# Tuning a minibinder against a Clostridioides DUF6877 protein

The binder covered a mostly helical surface of a DUF6877 domain-containing protein from Clostridioides, where hydrophobic side chains lay among charged and polar ones. Two helices of the 93-residue minibinder faced this surface. All structures and binding effects described here were computed, not measured.

Target sequence: MKNTGNKVEINNIRELNDALNKYDIPFGILSDVDRRICDWMATGGNEDDAYIKQQYRYVENFINRFCD

Starting binder sequence: SKEIAIDMFKMLLRLLYKLKDQGKKIDKSDLSYFAERLYKNYQYLVKNAGNVSDKASEYFDKIIKLLKESPEIPDPETIIKALEVFIRFLEKQ

Predicted complex (target, then binder):
């Protein structure tokens, strides 16, 4: 459970984009997340895979800790 | 699915917006990076969305050529506008 007390909940790529639009995320983090998702999906991955969900949690954690 | 692919292209568009907003000059490594990302998103699109229109395919090729073969480094706005048009073609098919 990663969502207790979170400012944002991200469960798919559209919601990820919404969060990236609402909060000021450093280019390096955005670039890492984009690369990881893009590479995974290109190899036959799915947006519901655990690896992709880890990217959602990574962004959520950054937002909760640094985006007030 | 096609909608997921569109969302992945939109995420890459946000990278370009942030780069433009920072006022940084684009260099050749940036162009190579964005071309690689665009190509990988396109691979997903082709595998998962079925039919990609000839128009969308032709415009994608124009973007890749702009990034890889242009004698001048394009400014971020030129790349942004081209990607926006491409996304619009995908949304309309």
């Amino acid at each position: 459970m990663k969502n207790t007390g979170n400012k944002v909940e991200i469960n798919n790529i559209r919601e990820l984009n919404d969060a990236l639009n609402k909060y000021d995320i450093p280019f390096g983090i955005l670039s890492d997340v984009d690369r990881r998702i893009c590479d995974w999906m290109a190899t036959g991955g799915n947006e519901d895979d655990a690896y992709i969900k880890q990217q959602y949690r990574y962004v959520e954690n950054f937002i909760n800790r640094f985006c007030d | 699915s096609k909608e997921i692919a569109i969302d992945m292209f939109k995420m890459l568009l946000r990278l370009l917006y942030k780069l433009k907003d920072q006022g940084k000059k684009i260099d050749k490594s940036d162009l190579s990076y964005f071309a690689e990302r665009l190509y990988k998103n396109y691979q997903y699109l082709v595998k998962n969305a079925g039919n990609v229109s000839d128009k969308a395919s032709e415009y994608f090729d124009k973007i890749i050529k702009l990034l890889k073969e242009s004698p001048e480094i394009p400014d971020p706005e030129t790349i942004i506008k081209a990607l926006e048009v491409f996304i619009r073609f995908l949304e309309k098919q």

Each candidate carried one or two mutations in the binder and was compared with the parent sequence, the leading design at that point. Target residues are always labelled as such; all others belong to the binder.

## 1. L15M/K47Y

The L15M/K47Y variant showed poorer predicted binding. On helix 1, M15 reached the same target residues as the leucine had: F27, L30, S31 and D34. On helix 2, K47 had only grazed target A42, and Y47 made no lasting contact. These small differences did not explain the decline or assign it to either mutation.

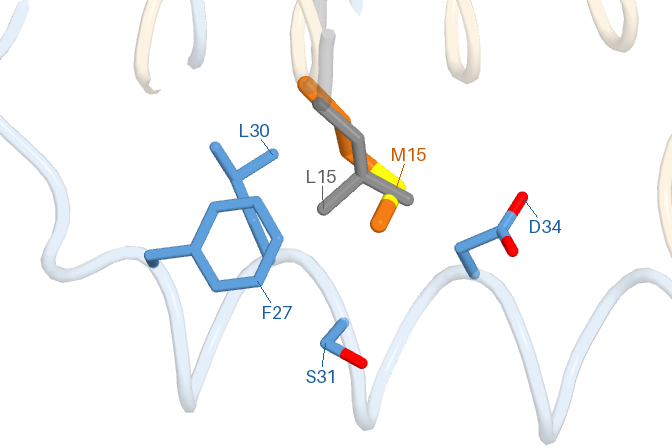
L15M beside target F27, L30, S31 and D34, with the old side chain gray, the new one orange and target residues blue. These views use one predicted model apiece and draw its polar contacts as dashes; the text follows the consensus of the predictions, so the two can differ.

## 2. D30H

The binder with D30H was predicted to underperform the parent sequence. D30, on helix 2, had no regular partner on the target, and histidine merely brushed target F27. The mutation removed a negative charge, but the contacts offered no clear cause for the setback.

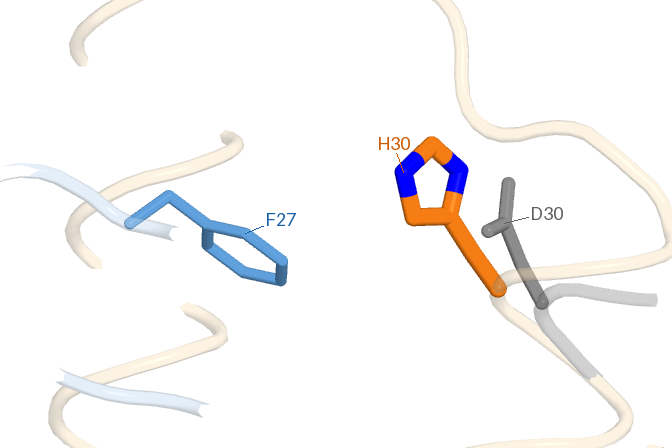
D30H near target F27.

## 3. M11I/L12T

Against the target, the M11I/L12T variant performed better in the predictions and became the parent sequence. On helix 1, M11 had rested against target L20, D34 and I37. I11 kept the first two and added target L16 and N17, while M8 took up the contact with target I37. L12 had hardly reached target D34, whereas T12 formed a hydrogen bond to it.

A compact branched side chain plausibly suited the leucine-lined site, and a hydroxyl is a natural partner for a carboxylate. Neither mutation was tested alone, so the credit belonged to the pair.

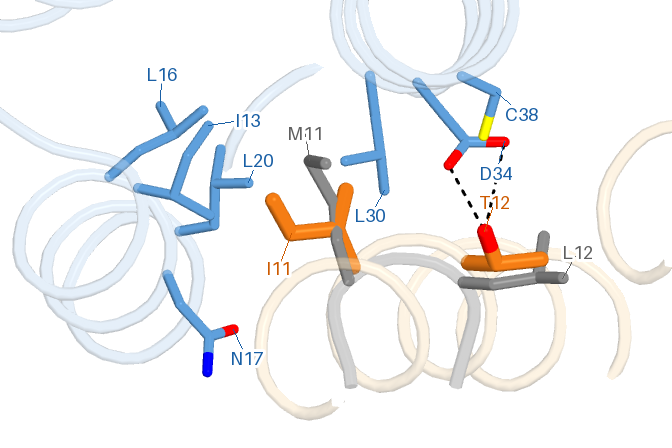
M11I/L12T with target I13, L16, N17, L20, L30, D34 and C38.

## 4. I4V/I11P

For I4V/I11P, the computed call was worse. Both shorter side chains lost a hydrophobic partner: V4 no longer met target I13, and P11 no longer met target L16. Proline also lacks the backbone NH that a helix needs for its hydrogen bonding, so strain in helix 1 may have added to the thinner packing.

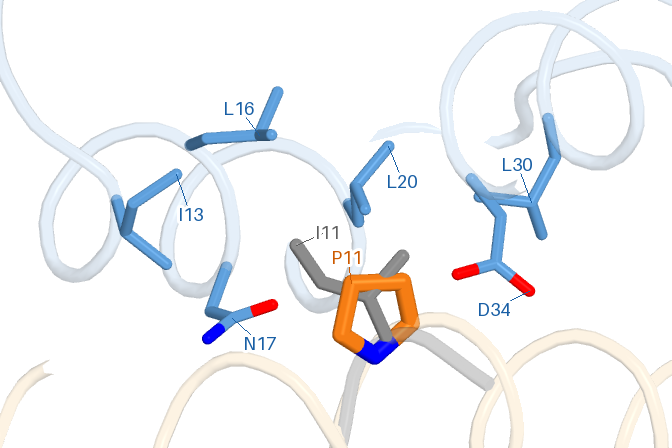
I11P with target I13, L16, N17, L20, L30 and D34.

## 5. M8F/I11H

With M8F/I11H, the complex was expected to form far less readily. In the parent, M8 lay against target I37 and M41, and I11 against target L16, N17, L20 and D34. The variant could not be placed reliably on the target, so its contacts were unknown. Two rigid rings, one of them polar, may have been too much for this closely fitted patch.

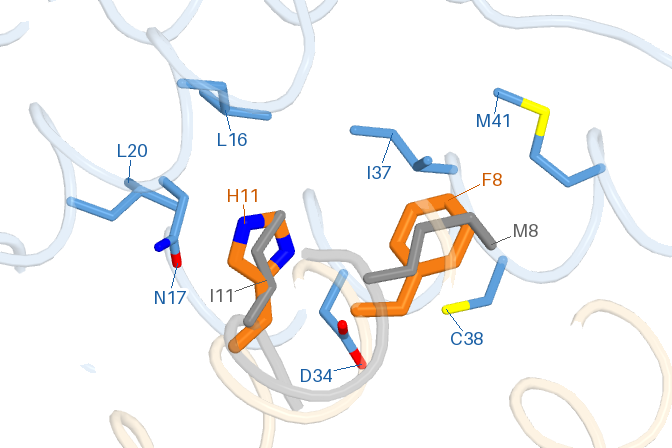
M8F/I11H with target L16, N17, L20, D34, I37, C38 and M41.

## 6. I11Y/Q22F

The I11Y/Q22F variant showed much poorer predicted binding. Y11 lost target L20, reached target L30 and V33, and formed a hydrogen bond to the backbone of target L30. Nearby, M8 lost target I37. Q22 had skimmed target F27, but F22 found no stable partner. Crowding at position 11 would fit both this result and the histidine candidate, although each carried a second mutation.

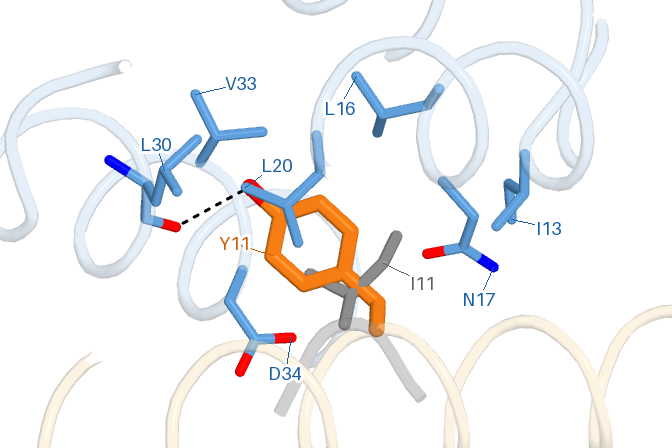
I11Y with target I13, L16, N17, L20, L30, V33 and D34.

## 7. R37D

The binder with R37D was predicted to outbind the parent sequence and replaced it. R37, on helix 2, had formed a salt bridge with target D39 while lying against target R35, another positive residue. D37 instead formed a salt bridge with target R35 and touched target C38. E36 and Y33 also engaged target R35. Meeting that arginine with negative charge apparently outweighed the lost bridge and the new proximity to the negatively charged target D34.

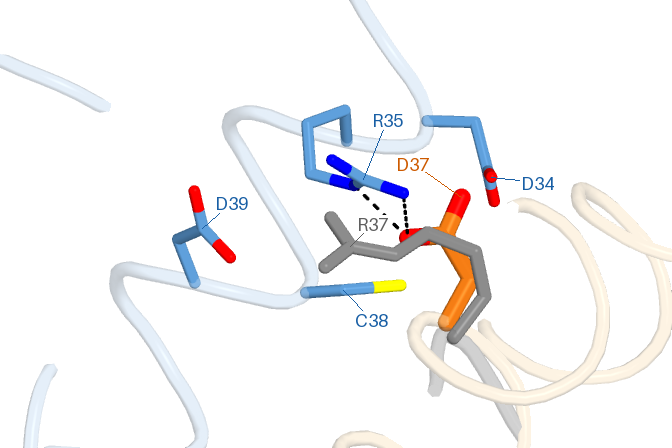
R37D with target D34, R35, C38 and D39.

## 8. Y33M/Q43K

Against the target, the Y33M/Q43K variant was predicted to perform on par with the parent, which was retained. Y33 had made hydrogen bonds with target S31 and R35, whereas M33 made only glancing contacts. Position 43 just reached target A42 with either side chain. The tyrosine's hydrogen bonds therefore seemed dispensable, at least alongside Q43K.

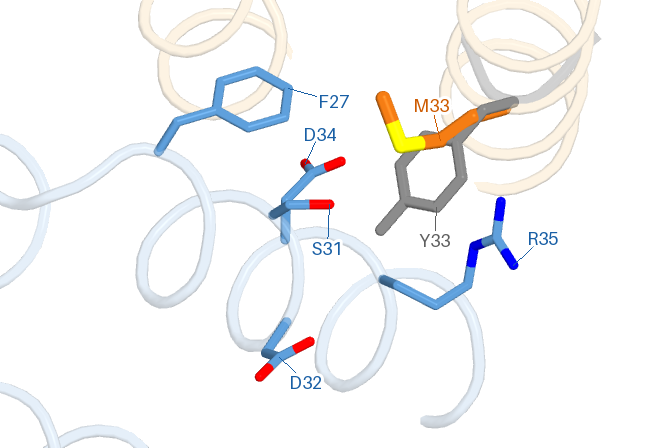
Y33M with target F27, S31, D32, D34 and R35.

## 9. M8L

For M8L, the computed call was no difference, and methionine stayed. Leucine preserved the contacts with target I13 and M41 but lost target I37. A similarly sized aliphatic side chain appeared sufficient for this hydrophobic patch.

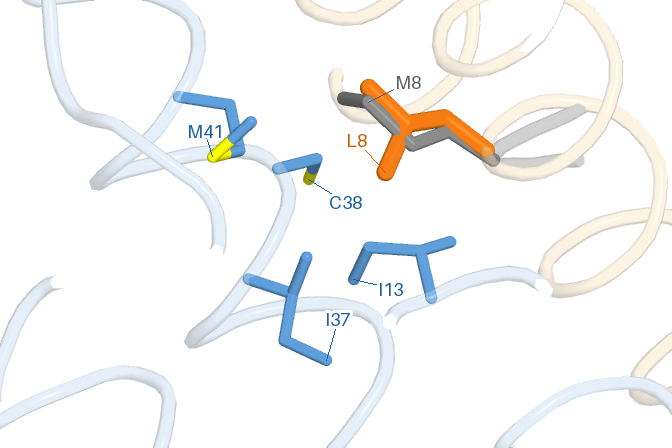
M8L with target I13, I37, C38 and M41.

## 10. D7Y

With D7Y, the complex was expected to form less readily. D7, on helix 1, had formed a salt bridge with target R14 and a hydrogen bond with target N17. Tyrosine stayed against both but could not supply the charge. M8 also lost target I37, and I11 lost target L16. The missing salt bridge and looser neighboring packing were both likely contributors.

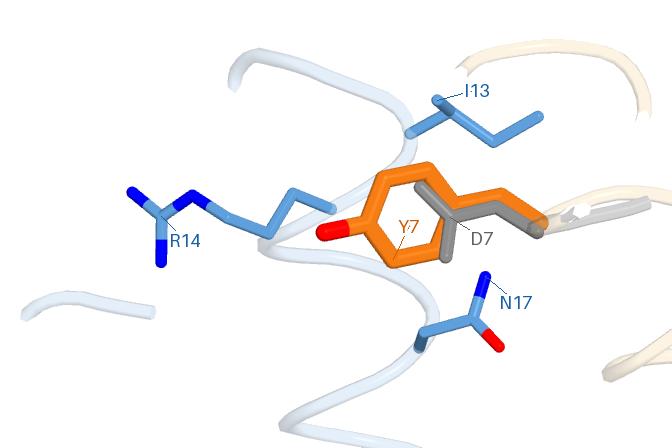
D7Y with target I13, R14 and N17.

## 11. Y44I

The Y44I variant showed essentially unchanged predicted binding and was not kept. On helix 2, isoleucine maintained the tyrosine's contact with target M41 and added target A42, suggesting that an aromatic ring was unnecessary. Elsewhere, gains and losses may have balanced: Y33, for example, took over the hydrogen bond to target D34 from T12.

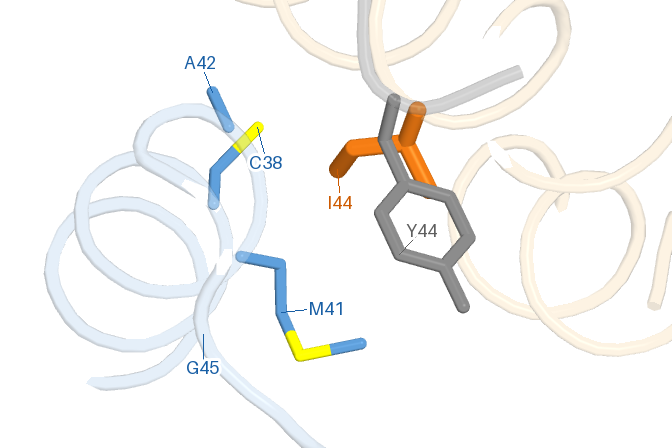
Y44I with target C38, M41, A42 and G45.

## 12. S32K

The binder with S32K was predicted to match the parent sequence, which remained in place. Neither serine nor lysine at this helix 2 position made sustained contact with the target, so the added charge probably had little to act on.

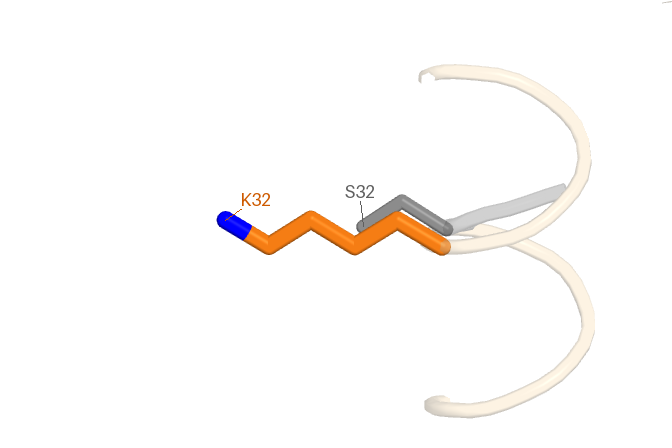
S32K, with no target residue close enough to be drawn.

## 13. K10Q/D37W

Against the target, the K10Q/D37W variant performed worse in the predictions. Q10, on helix 1, turned a marginal contact with target N17 into a hydrogen bond. W37 still leaned on target R35 but gave up the salt bridge and the contact with target C38. Although K10Q was not tested separately, the result fitted a preference for negative charge at position 37, where aspartate had already beaten arginine.

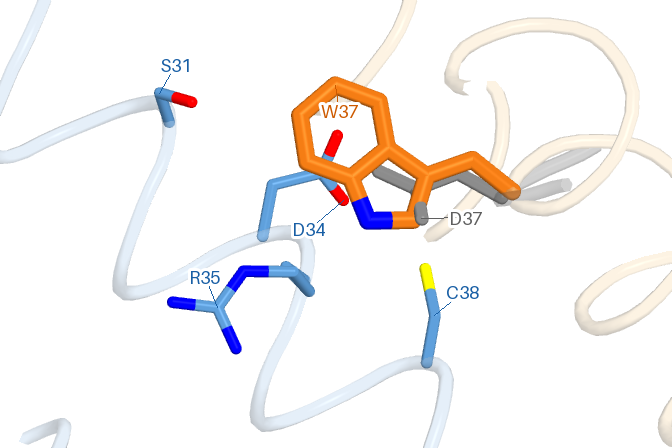
D37W with target S31, D34, R35 and C38.

## 14. L19Y/K40A

For L19Y/K40A, the computed call was far worse. Y19 met target F27, as leucine had. On helix 2, K40 had lain along target C38, D39 and A42 and formed a salt bridge with target D39, whereas alanine scarcely reached the surface. The bridge between D37 and target R35 disappeared too. Losing both charge pairs was the likelier cause, though a cost from the bulkier Y19 could not be excluded.

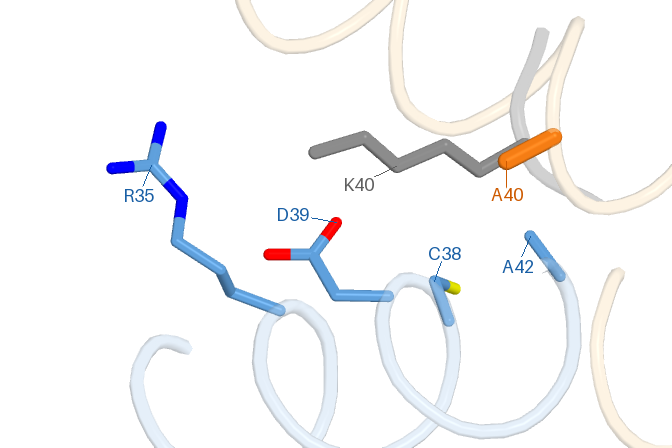
K40A with target R35, C38, D39 and A42.

## 15. K18S

With K18S, the complex was expected to form about as readily, and lysine was retained. K18, on helix 1, had formed a salt bridge with target D24 and a hydrogen bond to the backbone of target I25, both in a loop. Serine lost these and only grazed target F27 and L30. Water may have competed for those polar partners, leaving the bonds little net value.

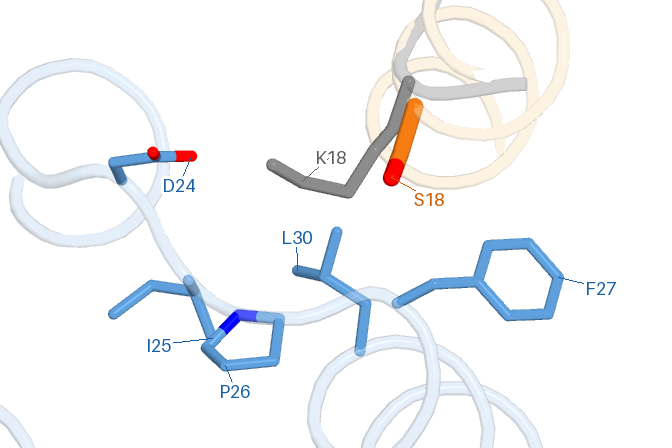
K18S with target D24, I25, P26, F27 and L30.

## 16. L15I

The L15I variant showed about the same predicted binding, so leucine stayed. Isoleucine kept target F27, L30 and D34 and lost only target S31. Either branched side chain seemed able to cover this patch.

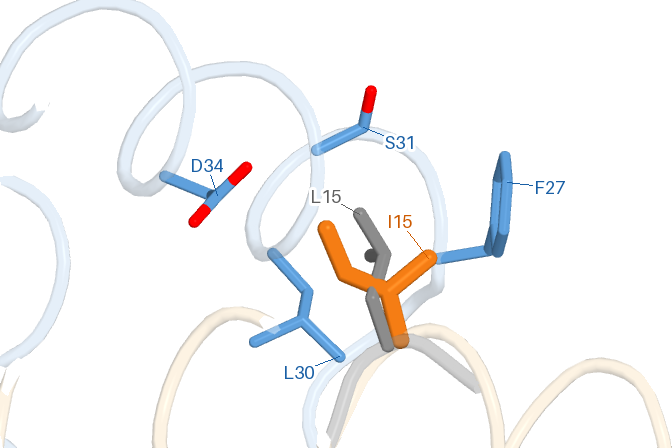
L15I with target F27, L30, S31 and D34.

## 17. K47N

The binder with K47N was predicted to match the parent sequence and was not carried forward. Both side chains had only fleeting contact with target A42, so the lysine's charge appeared unimportant. This did not settle whether tyrosine here had contributed to the first candidate's decline.

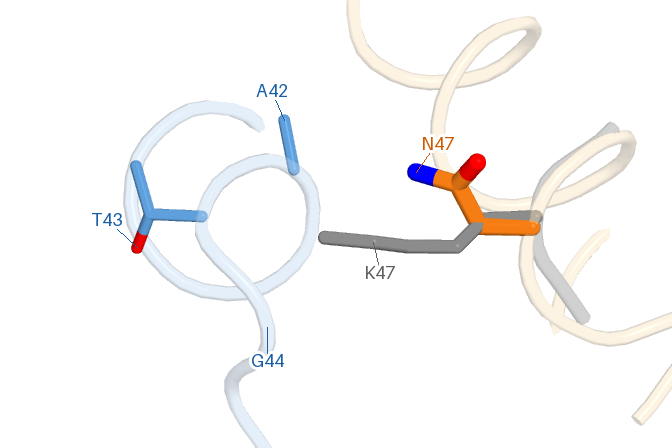
K47N near target A42, T43 and G44.

## 18. R14Q/L19I

Against the target, the R14Q/L19I variant was predicted to perform on par with the parent, which again stayed. On helix 1, Q14 preserved the arginine's hydrogen bond to target N21 and its contact with target L30, while I19 still met target F27. Both replacements apparently supplied the chemistry these sites needed.

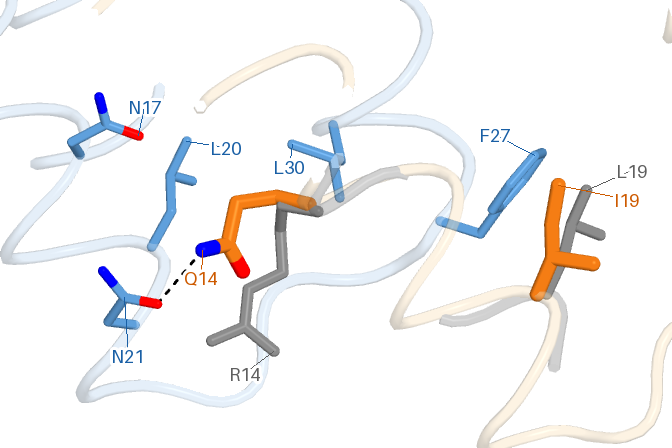
R14Q/L19I with target N17, L20, N21, F27 and L30.

## The resulting design

The best design overall was candidate 7, which combined M11I/L12T with R37D. It was predicted to bind far better than the starting binder, and its interface was modelled with confidence.

Final binder sequence: SKEIAIDMFKITLRLLYKLKDQGKKIDKSDLSYFAEDLYKNYQYLVKNAGNVSDKASEYFDKIIKLLKESPEIPDPETIIKALEVFIRFLEKQ

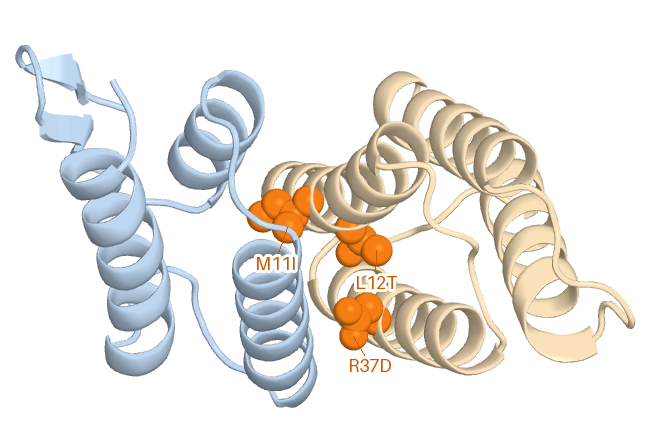
The whole final complex, with the target pale blue, the binder pale orange and the side chains that differ from the start as orange spheres.

## What the target wanted from a binder

The predictions favored medium-sized aliphatic side chains along helix 1: methionine or leucine at 8 against target I13 and M41, isoleucine at 11 against target L16 and L20, and leucine or isoleucine at 15 and 19 against target F27. Isoleucine at 11 was favored together with threonine at 12, facing target D34.

Around this core, they favored complementary charges: D7 for target R14, D37 for target R35 and, on less direct evidence, K40 for target D39. A hydrogen-bonding side chain at 14 and a hydrophobic one at 44 sufficed, and positions 18, 32, 33 and 43 tolerated the replacements tried.

The predictions argued against removing those three charges, against histidine at 30, and against proline or aromatic rings in the core around positions 8 and 11, although the core evidence came from paired mutations.